Reshaping a minibinder against a YbaK domain, swap by swap

The target is a YbaK/aminoacyl-tRNA synthetase-associated domain-containing protein from Pseudomonadota.

Target sequence: MTDLDLFARLDALGLAHRTVAHDAAHTVEEAQALRGQLPGGHAKNLFLKDRKGGFWLVVAEENVRVDLTALEKHLGAPRLSFGTPEAMLAILGVTPGSVTPFTLANESAAGVRLVLDSGLLAFDPLNFHPLRNDRTTAIARADFLRFLEATGHVPALVDLAAVTAARAAAKGEAP

Starting binder: MSEVERYRIRFDSEDDFDDFGRKLWGLYNDFQDIIYMDIFYTDPSKDGGYYLYFMYTISGDVSEELKEKFLEELSELLEKR

Co-folded model of the target and the binder:
């Protein structure tokens, strides 16, 4: 699936979207400058594997700290580790640096378990790569949720900041 | 003109490879305001090893104290592998 195929899918669903071309960011300064030009929420996306052969996509607000141990316990999931580039291409249809929740439109991603940071949903619009890292697509928060529904993915909605903070507090109380 | 630091690390076991990758990402996550990092988790090599590649740059607009803290934690992580 290409970015053009994605845009055709969004159009067919009646979901407004707007895309900006840019250079891929390679430094903190470049990423910050880009985000300053694009109002709304921005995300980081983790493609993970579990020890039982499952795959997960975690869509988190860009500034939140994600504690994978706390997340595993919260979800009741097997131990999580990062998926390989080969698995990413086969399942999500993208290379490293281009992971985006829009990849869930691929048929090969039907079995991917979705974790969505509730902290990200404080923003409107939301900004994601359209399957390539030299573009950013803005979509209204409500339309993004309709997109996820249309792909058949029901997200586990998690307050990732709270989950991380709760484990941090518990460790401070443990001997 | 940020200087890019590059690493190639071999592990004999998948468990050590996965554990290091999680810890490395955790370190990046802790310092994401000042560090840009790419991590490549490869498939098992023909030689039976597991290779992790990563690269990072440090923001030029950061206190020396915070930069030194990151480098110190990275050094400790690399020593423990």
């Amino acid at each position: 699936m290409t970015d053009l195929d994605l845009f055709a899918r969004l159009d067919a669903l009646g979901l407004a979207h707007r895309t900006v071309a840019h250079d891929a960011a390679h430094t903190v300064e470049e990423a910050q400058a880009l985000r300053g030009q694009l109002p709304g929420g921005h995300a980081k996306n983790l493609f993970l594997k579990d020890r039982k052969g499952g795959f997960w996509l975690v869509v988190a607000e860009e500034n939140v700290r994600v504690d994978l141990t706390a997340l595993e316990k919260h979800l009741g999931a097997p131990r999580l580790s990062f998926g390989t580039p080969e698995a990413m291409l086969a399942i999500l249809g993208v290379t490293p640096g281009s992971v985006t929740p829009f990849t869930l439109a691929n048929e090969s991603a039907a079995g991917v378990r979705l974790v969505l940071d509730s902290g990200l949903l404080a923003f409107d619009p939301l900004n994601f790569h359209p399957l390539r890292n030299d573009r950013t697509t803005a979509i209204a928060r409500a339309d993004f949720l309709r997109f996820l529904e249309a792909t058949g993915h029901v997200p586990a909605l998690v307050d990732l900041a709270a989950v991380t903070a709760a484990r941090a507090a518990a460790k401070g109380e443990a001997p | 003109m940020s200087e890019v630091e590059r690493y190639r690390i071999r592990f004999d076991s998948e468990d050590d490879f996965d554990d290091f990758g999680r810890k490395l990402w955790g370190l990046y996550n802790d310092f994401q305001d000042i560090i840009y990092m790419d991590i490549f988790y490869t498939d098992p090599s023909k030689d039976g090893g597991y290779y992790l590649y990563f690269m990072y740059t440090i923001s030029g607009d950061v206190s020396e104290e915070l930069k030194e803290k990151f480098l110190e934690e990275l050094s400790e992580l690399l020593e423990k592998r």

Every structure and binding outcome here is a computed prediction, not a measurement.

The first mutant, R22Y/G26L/D43R, is far less likely to bind, by the model, which cannot place it reliably. In the starting design, binder helix residue R22 forms a salt bridge with target E72 and hydrogen bonds with T69 and the L80 backbone, a network tyrosine is unlikely to reproduce. The other swaps add bulk to the helix and reverse a loop charge beside target T84, so the cause is uncertain. The start remains the baseline.

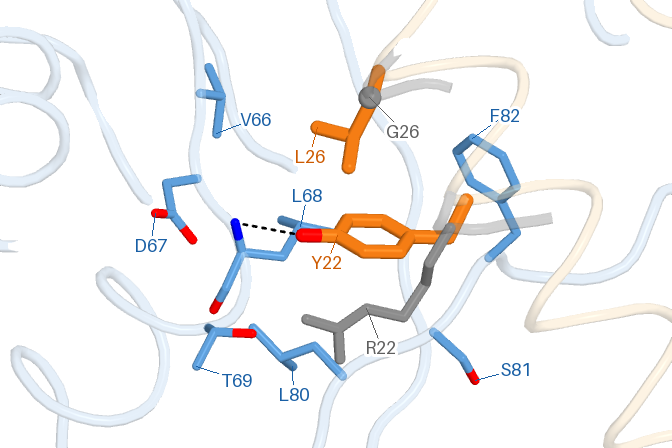
R22Y and G26L near target V66, L68, T69 and L80, with old side chains in gray, new ones in orange and target residues in blue. Dashes in these pictures mark polar contacts in a single prediction; a bond that most other predictions lack is treated as absent in the text.

W25F/N29E/G60K comes out more likely to bind and becomes the baseline. The smaller ring at binder position 25 still rests against target L46 and F82, though it loses V66. Next along the helix, glutamate turns asparagine's hydrogen bond with target K44 into a salt bridge and lies against R65 and V66. Binder K60 keeps glycine's backbone hydrogen bond to the target's own E29. The new charge pair is a plausible contributor, but it is not tested alone.

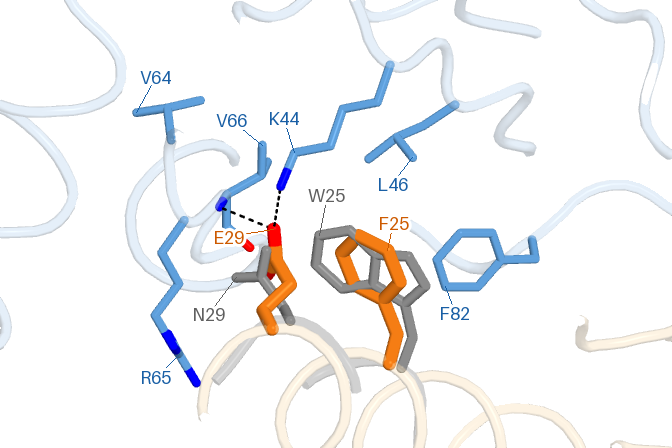
N29E and W25F beside target K44, L46, R65, V66 and F82.

With Y36L/S59N, the model finds binding less likely. Y36, on a binder strand, lies along target A25, H26 and T27 and hydrogen bonds to the A25 backbone. Leucine keeps only H26 and T27. In a binder loop, N59 still meets target E29 but lacks serine's hydrogen bond, so both swaps give up a polar link.

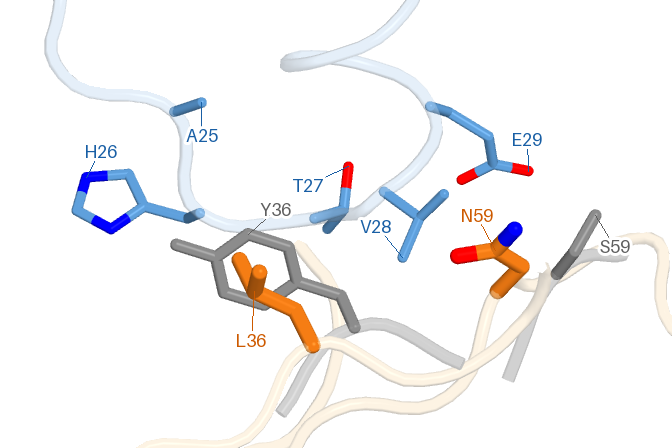
Y36L and S59N beside target A25, H26, T27 and E29.

F40L/T42P makes predicted binding more likely, and both swaps carry forward. Leucine covers target P96 as phenylalanine did, while proline only grazes T84, P85 and E86. The neighboring binder D43 gains a backbone hydrogen bond to target E86, perhaps because proline stiffens their loop. Binder D18 loses its salt bridge with target K49.

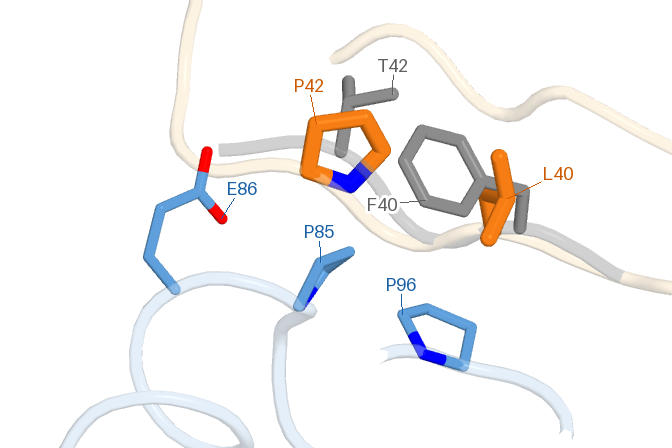
F40L and T42P near target P85, E86 and P96.

The model rates E29Y/D33I/Y41F/P42V far less likely to bind and finds no convincing arrangement for it. Tyrosine removes the binder charge that paired with target K44, and valine replaces the newly adopted proline. Binder D33 had only brushed the target, and F41 retains a ring like the one that met target F82. No single swap can be blamed.

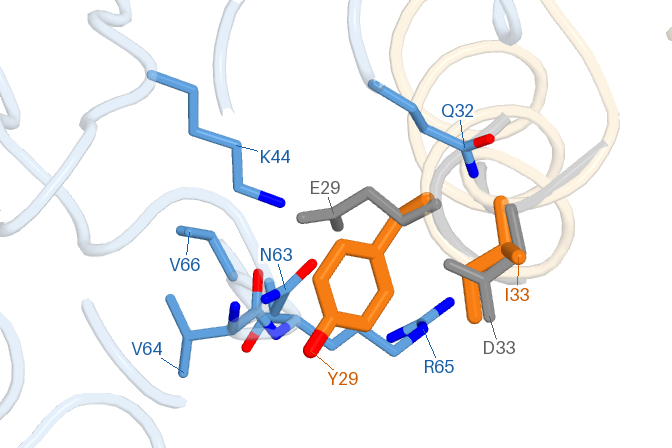
E29Y and D33I, overlaid on the earlier design's pose, near target Q32, K44, R65 and V66.

E5Y/F17A/Y36Q/D43V is less likely to bind, by the model. Binder positions 5 and 17 have no lasting target contact before or after. Glutamine at 36 stays against target H26 and T27 but loses A25. Valine at 43 drops away from the target, giving up aspartate's hydrogen bonds to T84 and E86.

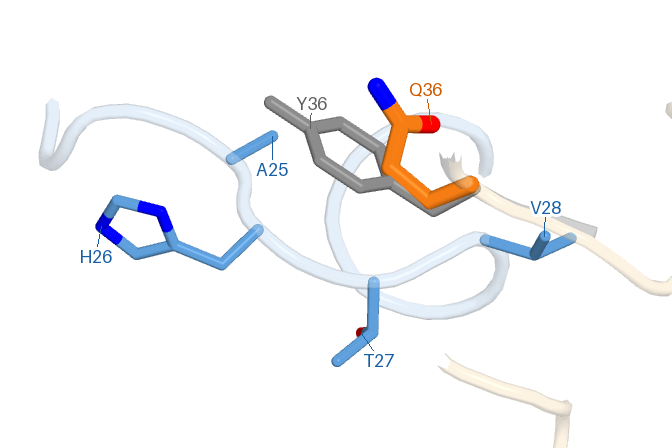
Y36Q beside target A25, H26 and T27.

Y36Q/D43V, the same pair on its own, is predicted to be far less likely to bind. Binder Q36 now reaches only target T27, and V43 touches E86 without hydrogen bonding. These swaps are therefore enough to do harm, probably through their lost polar contacts. The interface does not explain why adding E5Y/F17A softens the drop.

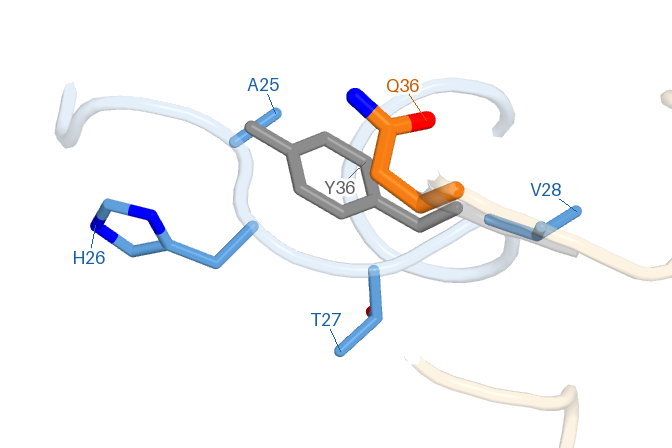
Y36Q with target A25, H26, T27 and V28.

For D15E/F25R/I34K, binding is far less likely in the model, with no dependable complex to inspect. Arginine puts a charge where binder F25 met the greasy side chains of target L46 and F82, a likely mismatch. The mutant also lengthens the acid that paired with target R51 and adds a lysine where the binder skimmed target V28.

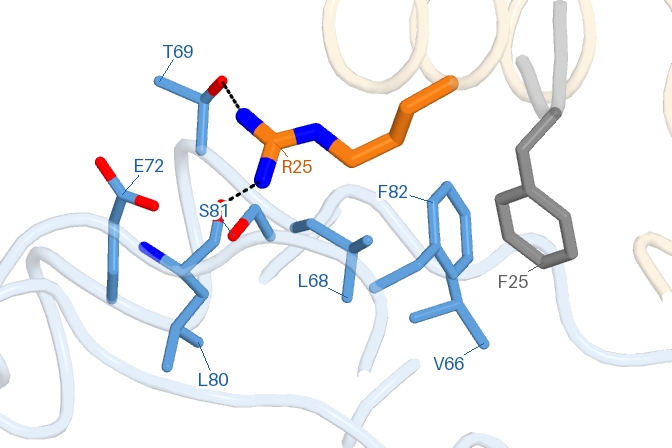
F25R near target V66, L68, E72 and F82.

D15E/R22M/F25Y also comes out far less likely to bind. Binder E15 loses the salt bridge to target R51. M22 settles against target L68, L80, S81 and F82 but forfeits arginine's bonds to T69, E72 and L80. Y25 keeps target L46 and F82 and adds L68. The extra nonpolar contact apparently cannot repay the lost polar links.

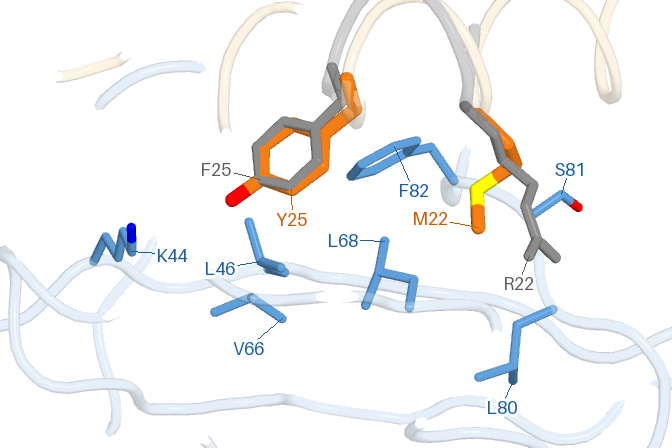
R22M and F25Y among target L46, L68, L80, S81 and F82.

D18E/F25M/E29S/Y41D leaves the binder far less likely to bind, by the model, and its position is unresolved. Both binder rings that touched target F82 are gone, one replaced by an acid, and serine cannot form the salt bridge with target K44. The longer acid at 18, by target S81, looks milder, but its share is unknown.

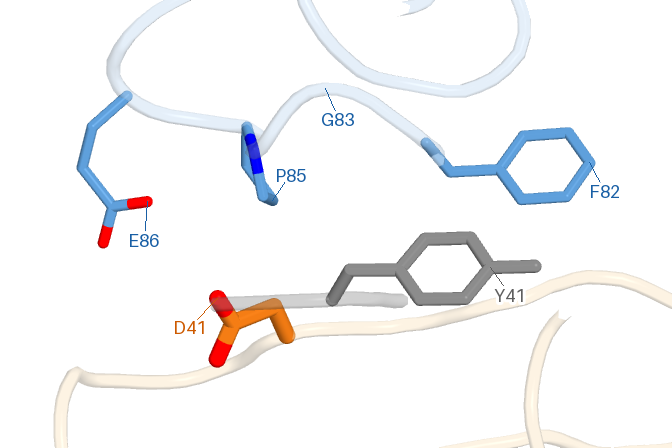
Y41D, overlaid on the earlier design's pose, near target F82, P85 and E86.

D30R/I34M/Y41F/D61N is predicted to be about as likely to bind as the baseline, which stays. Binder F41 meets target F82 just as tyrosine did, suggesting the hydroxyl is dispensable. R30 gives up a salt bridge with target R65, and the G26 backbone loses its bond there too, at no evident net cost. Binder positions 34 and 61 remain on the fringe.

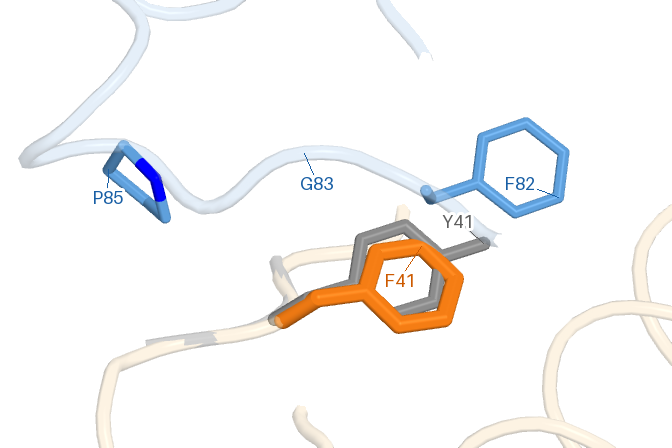
Y41F beside target F82, G83 and P85.

G21F/F25N/Q32Y/Y36A is far less likely to bind, by the model, and yields no trustworthy structure. It strips the binder of the rings that met target L46 and F82 and the A25 to T27 stretch. It also replaces binder Q32, which hydrogen bonded to target K44 and the N63 backbone. The new ring at 21 might crowd target F82 as well.

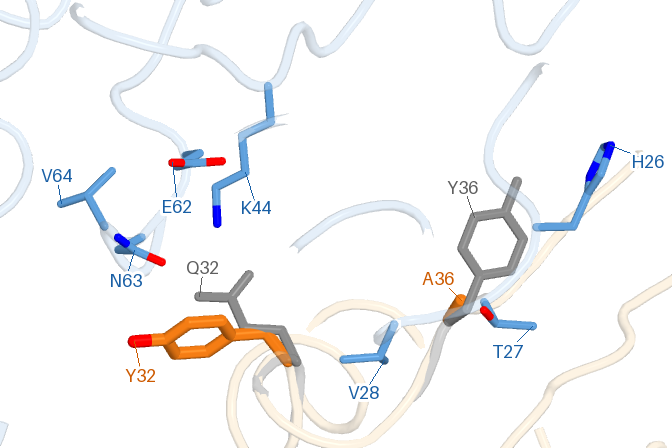
Q32Y and Y36A, overlaid on the earlier design's pose, near target H26, T27, K44 and N63.

With I34D/Y36R, predicted binding becomes far less likely. The contacts explain little: binder R36 keeps the hydrogen bond to target A25 and still lies along H26 and T27, while D34 grazes V28 as isoleucine did. Elsewhere, binder D43 loses its backbone bond to target E86. An acid at 34 may unsettle the binder's own loop.

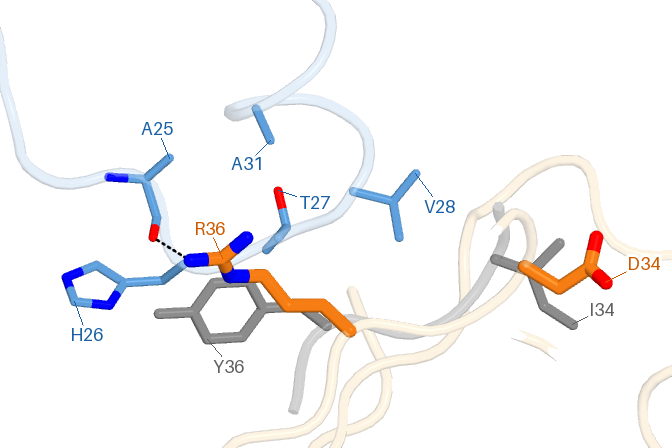
Y36R and I34D near target A25, H26, T27 and V28.

E29M/Y36R leaves the modelled likelihood of binding about unchanged and is not adopted. Binder R36 makes the same contacts as in the previous mutant, which casts suspicion on I34D for that drop. M29 loses the salt bridge with target K44 but stays against R65 and V66, while binder F25 gains V66 and L68. Nonpolar contact may be compensating, so that salt bridge does not appear essential.

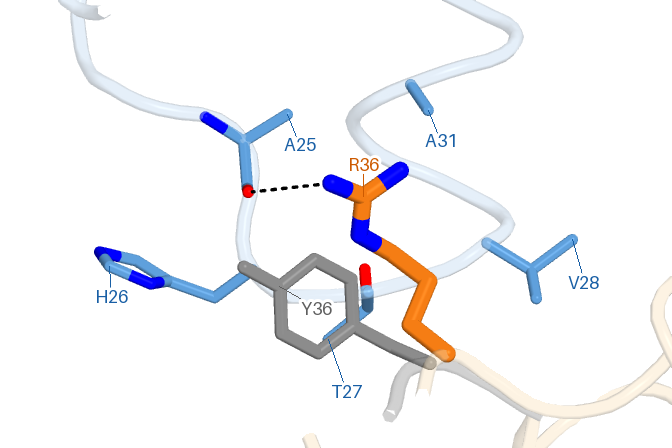
Y36R beside target A25, H26 and T27.

The model finds G26S/D43T less likely to bind. Binder S26 hydrogen bonds to target R65, as glycine's backbone already did. T43 touches target T84 and E86 but bonds to neither. Removing aspartate ends a like-charge encounter with E86, yet that relief seems not to cover what the pair of swaps costs.

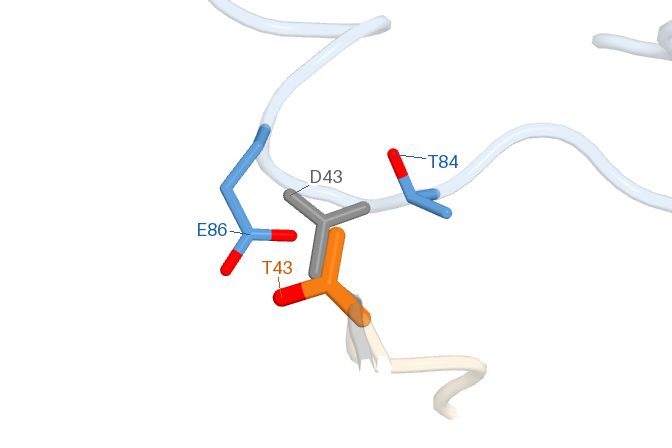
D43T beside target T84 and E86.

D18S/F25Q/L40Q/D43E is far less likely to bind, by the model. Binder Q25 loses target L46, Q40 leaves P96, and S18 hardly reaches S81. E43 keeps the hydrogen bond to target T84 but not the one to E86. Putting polar amides against two nonpolar patches is a plausible cause.

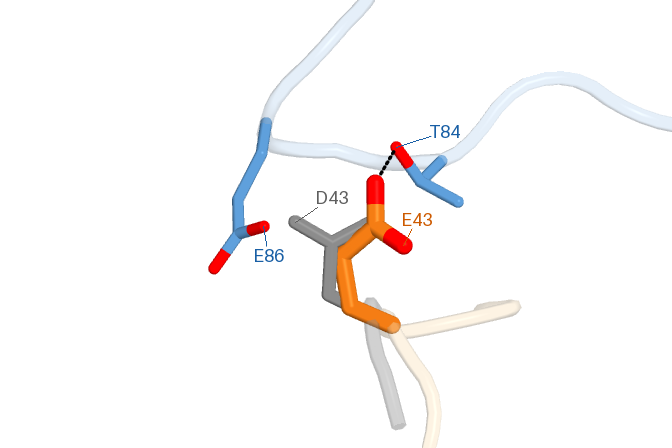
D43E beside target T84 and E86.

E5Y/D18N/D33S/D38E is more likely to bind, by the model, and becomes the baseline. The contacts offer no clear reason. Binder N18 sits against target S81 as aspartate did, Y5 stays clear of the target, and S33 and E38 make only glancing contact. Binder R22 regains contact with target R79, while Y36 loses A25 and D43 its bond to T84. Changes in the binder's own fold or charge may contribute.

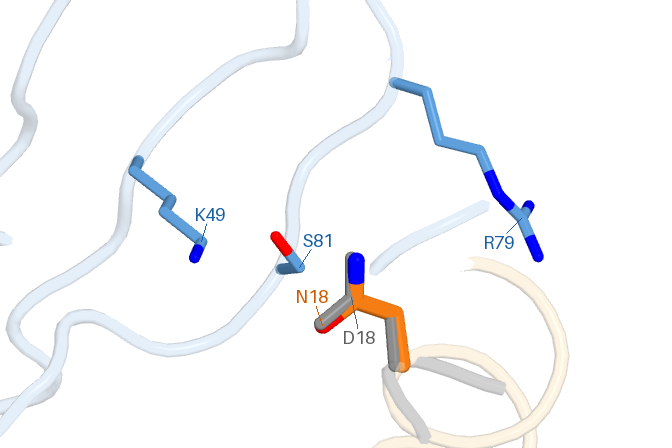
D18N near target K49, R79 and S81.

F25T/E29Y/E38K/Y41I comes out far less likely to bind, and the model cannot settle on a complex. Small, branched side chains replace both binder rings at target F82, tyrosine removes the acid facing target K44, and lysine reverses a charge near target H26. Thinning the aromatic contact may matter, though these swaps cannot be separated.

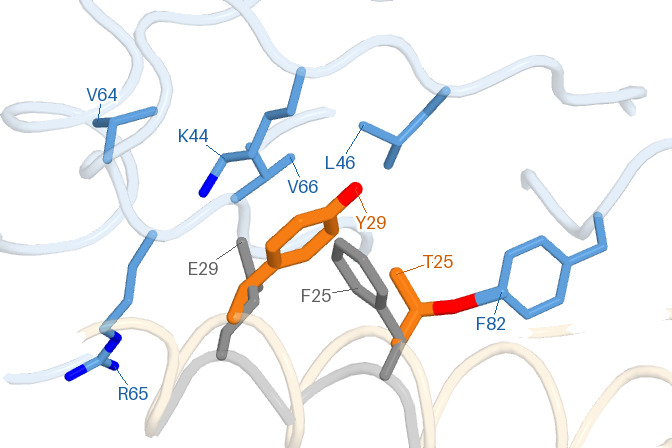
E29Y and F25T near target K44, L46, V66 and F82.

The best design overall carries E5Y/D18N/W25F/N29E/D33S/D38E/F40L/T42P/G60K. By the model, it is far more likely to bind than the start, and its interface is predicted with confidence.

Final binder: MSEVYRYRIRFDSEDDFNDFGRKLFGLYEDFQSIIYMEILYPDPSKDGGYYLYFMYTISKDVSEELKEKFLEELSELLEKR

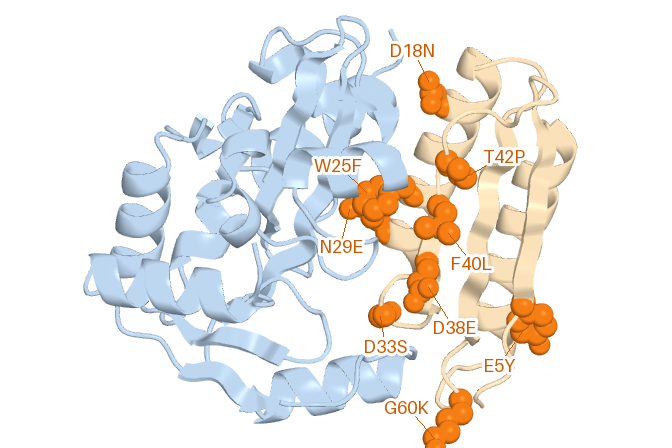
The final complex, with the target in pale blue, the binder in pale orange and side chains that differ from the start as orange spheres.

The predictions favor a nonpolar center surrounded by polar links, although every swap was judged in company. The center is target L46 and F82, met by phenylalanine at binder position 25, with a second ring, tyrosine or phenylalanine, reaching F82 from position 41. Leucine at binder position 40 is enough to cover target P96.

Around that center, the favored binder keeps R22 for target T69, E72 and L80, and Q32 for target K44 and N63. Binder position 29 suits a long side chain against target R65 and V66, with glutamate also pairing with K44. Position 36 suits tyrosine, or in one combination arginine, along target H26 and T27, and position 43 suits aspartate beside target E86. Binder acids E14, D19 and D30 face target K49, R79 and R65, though D30 appears replaceable.

The predictions argue against polar or small side chains at binder position 25, nonaromatic ones at 41, and trading away R22 or D43. Leucine or glutamine at 36, tyrosine at 29 and a charge at 34 also appear only in mutants the model finds less likely to bind.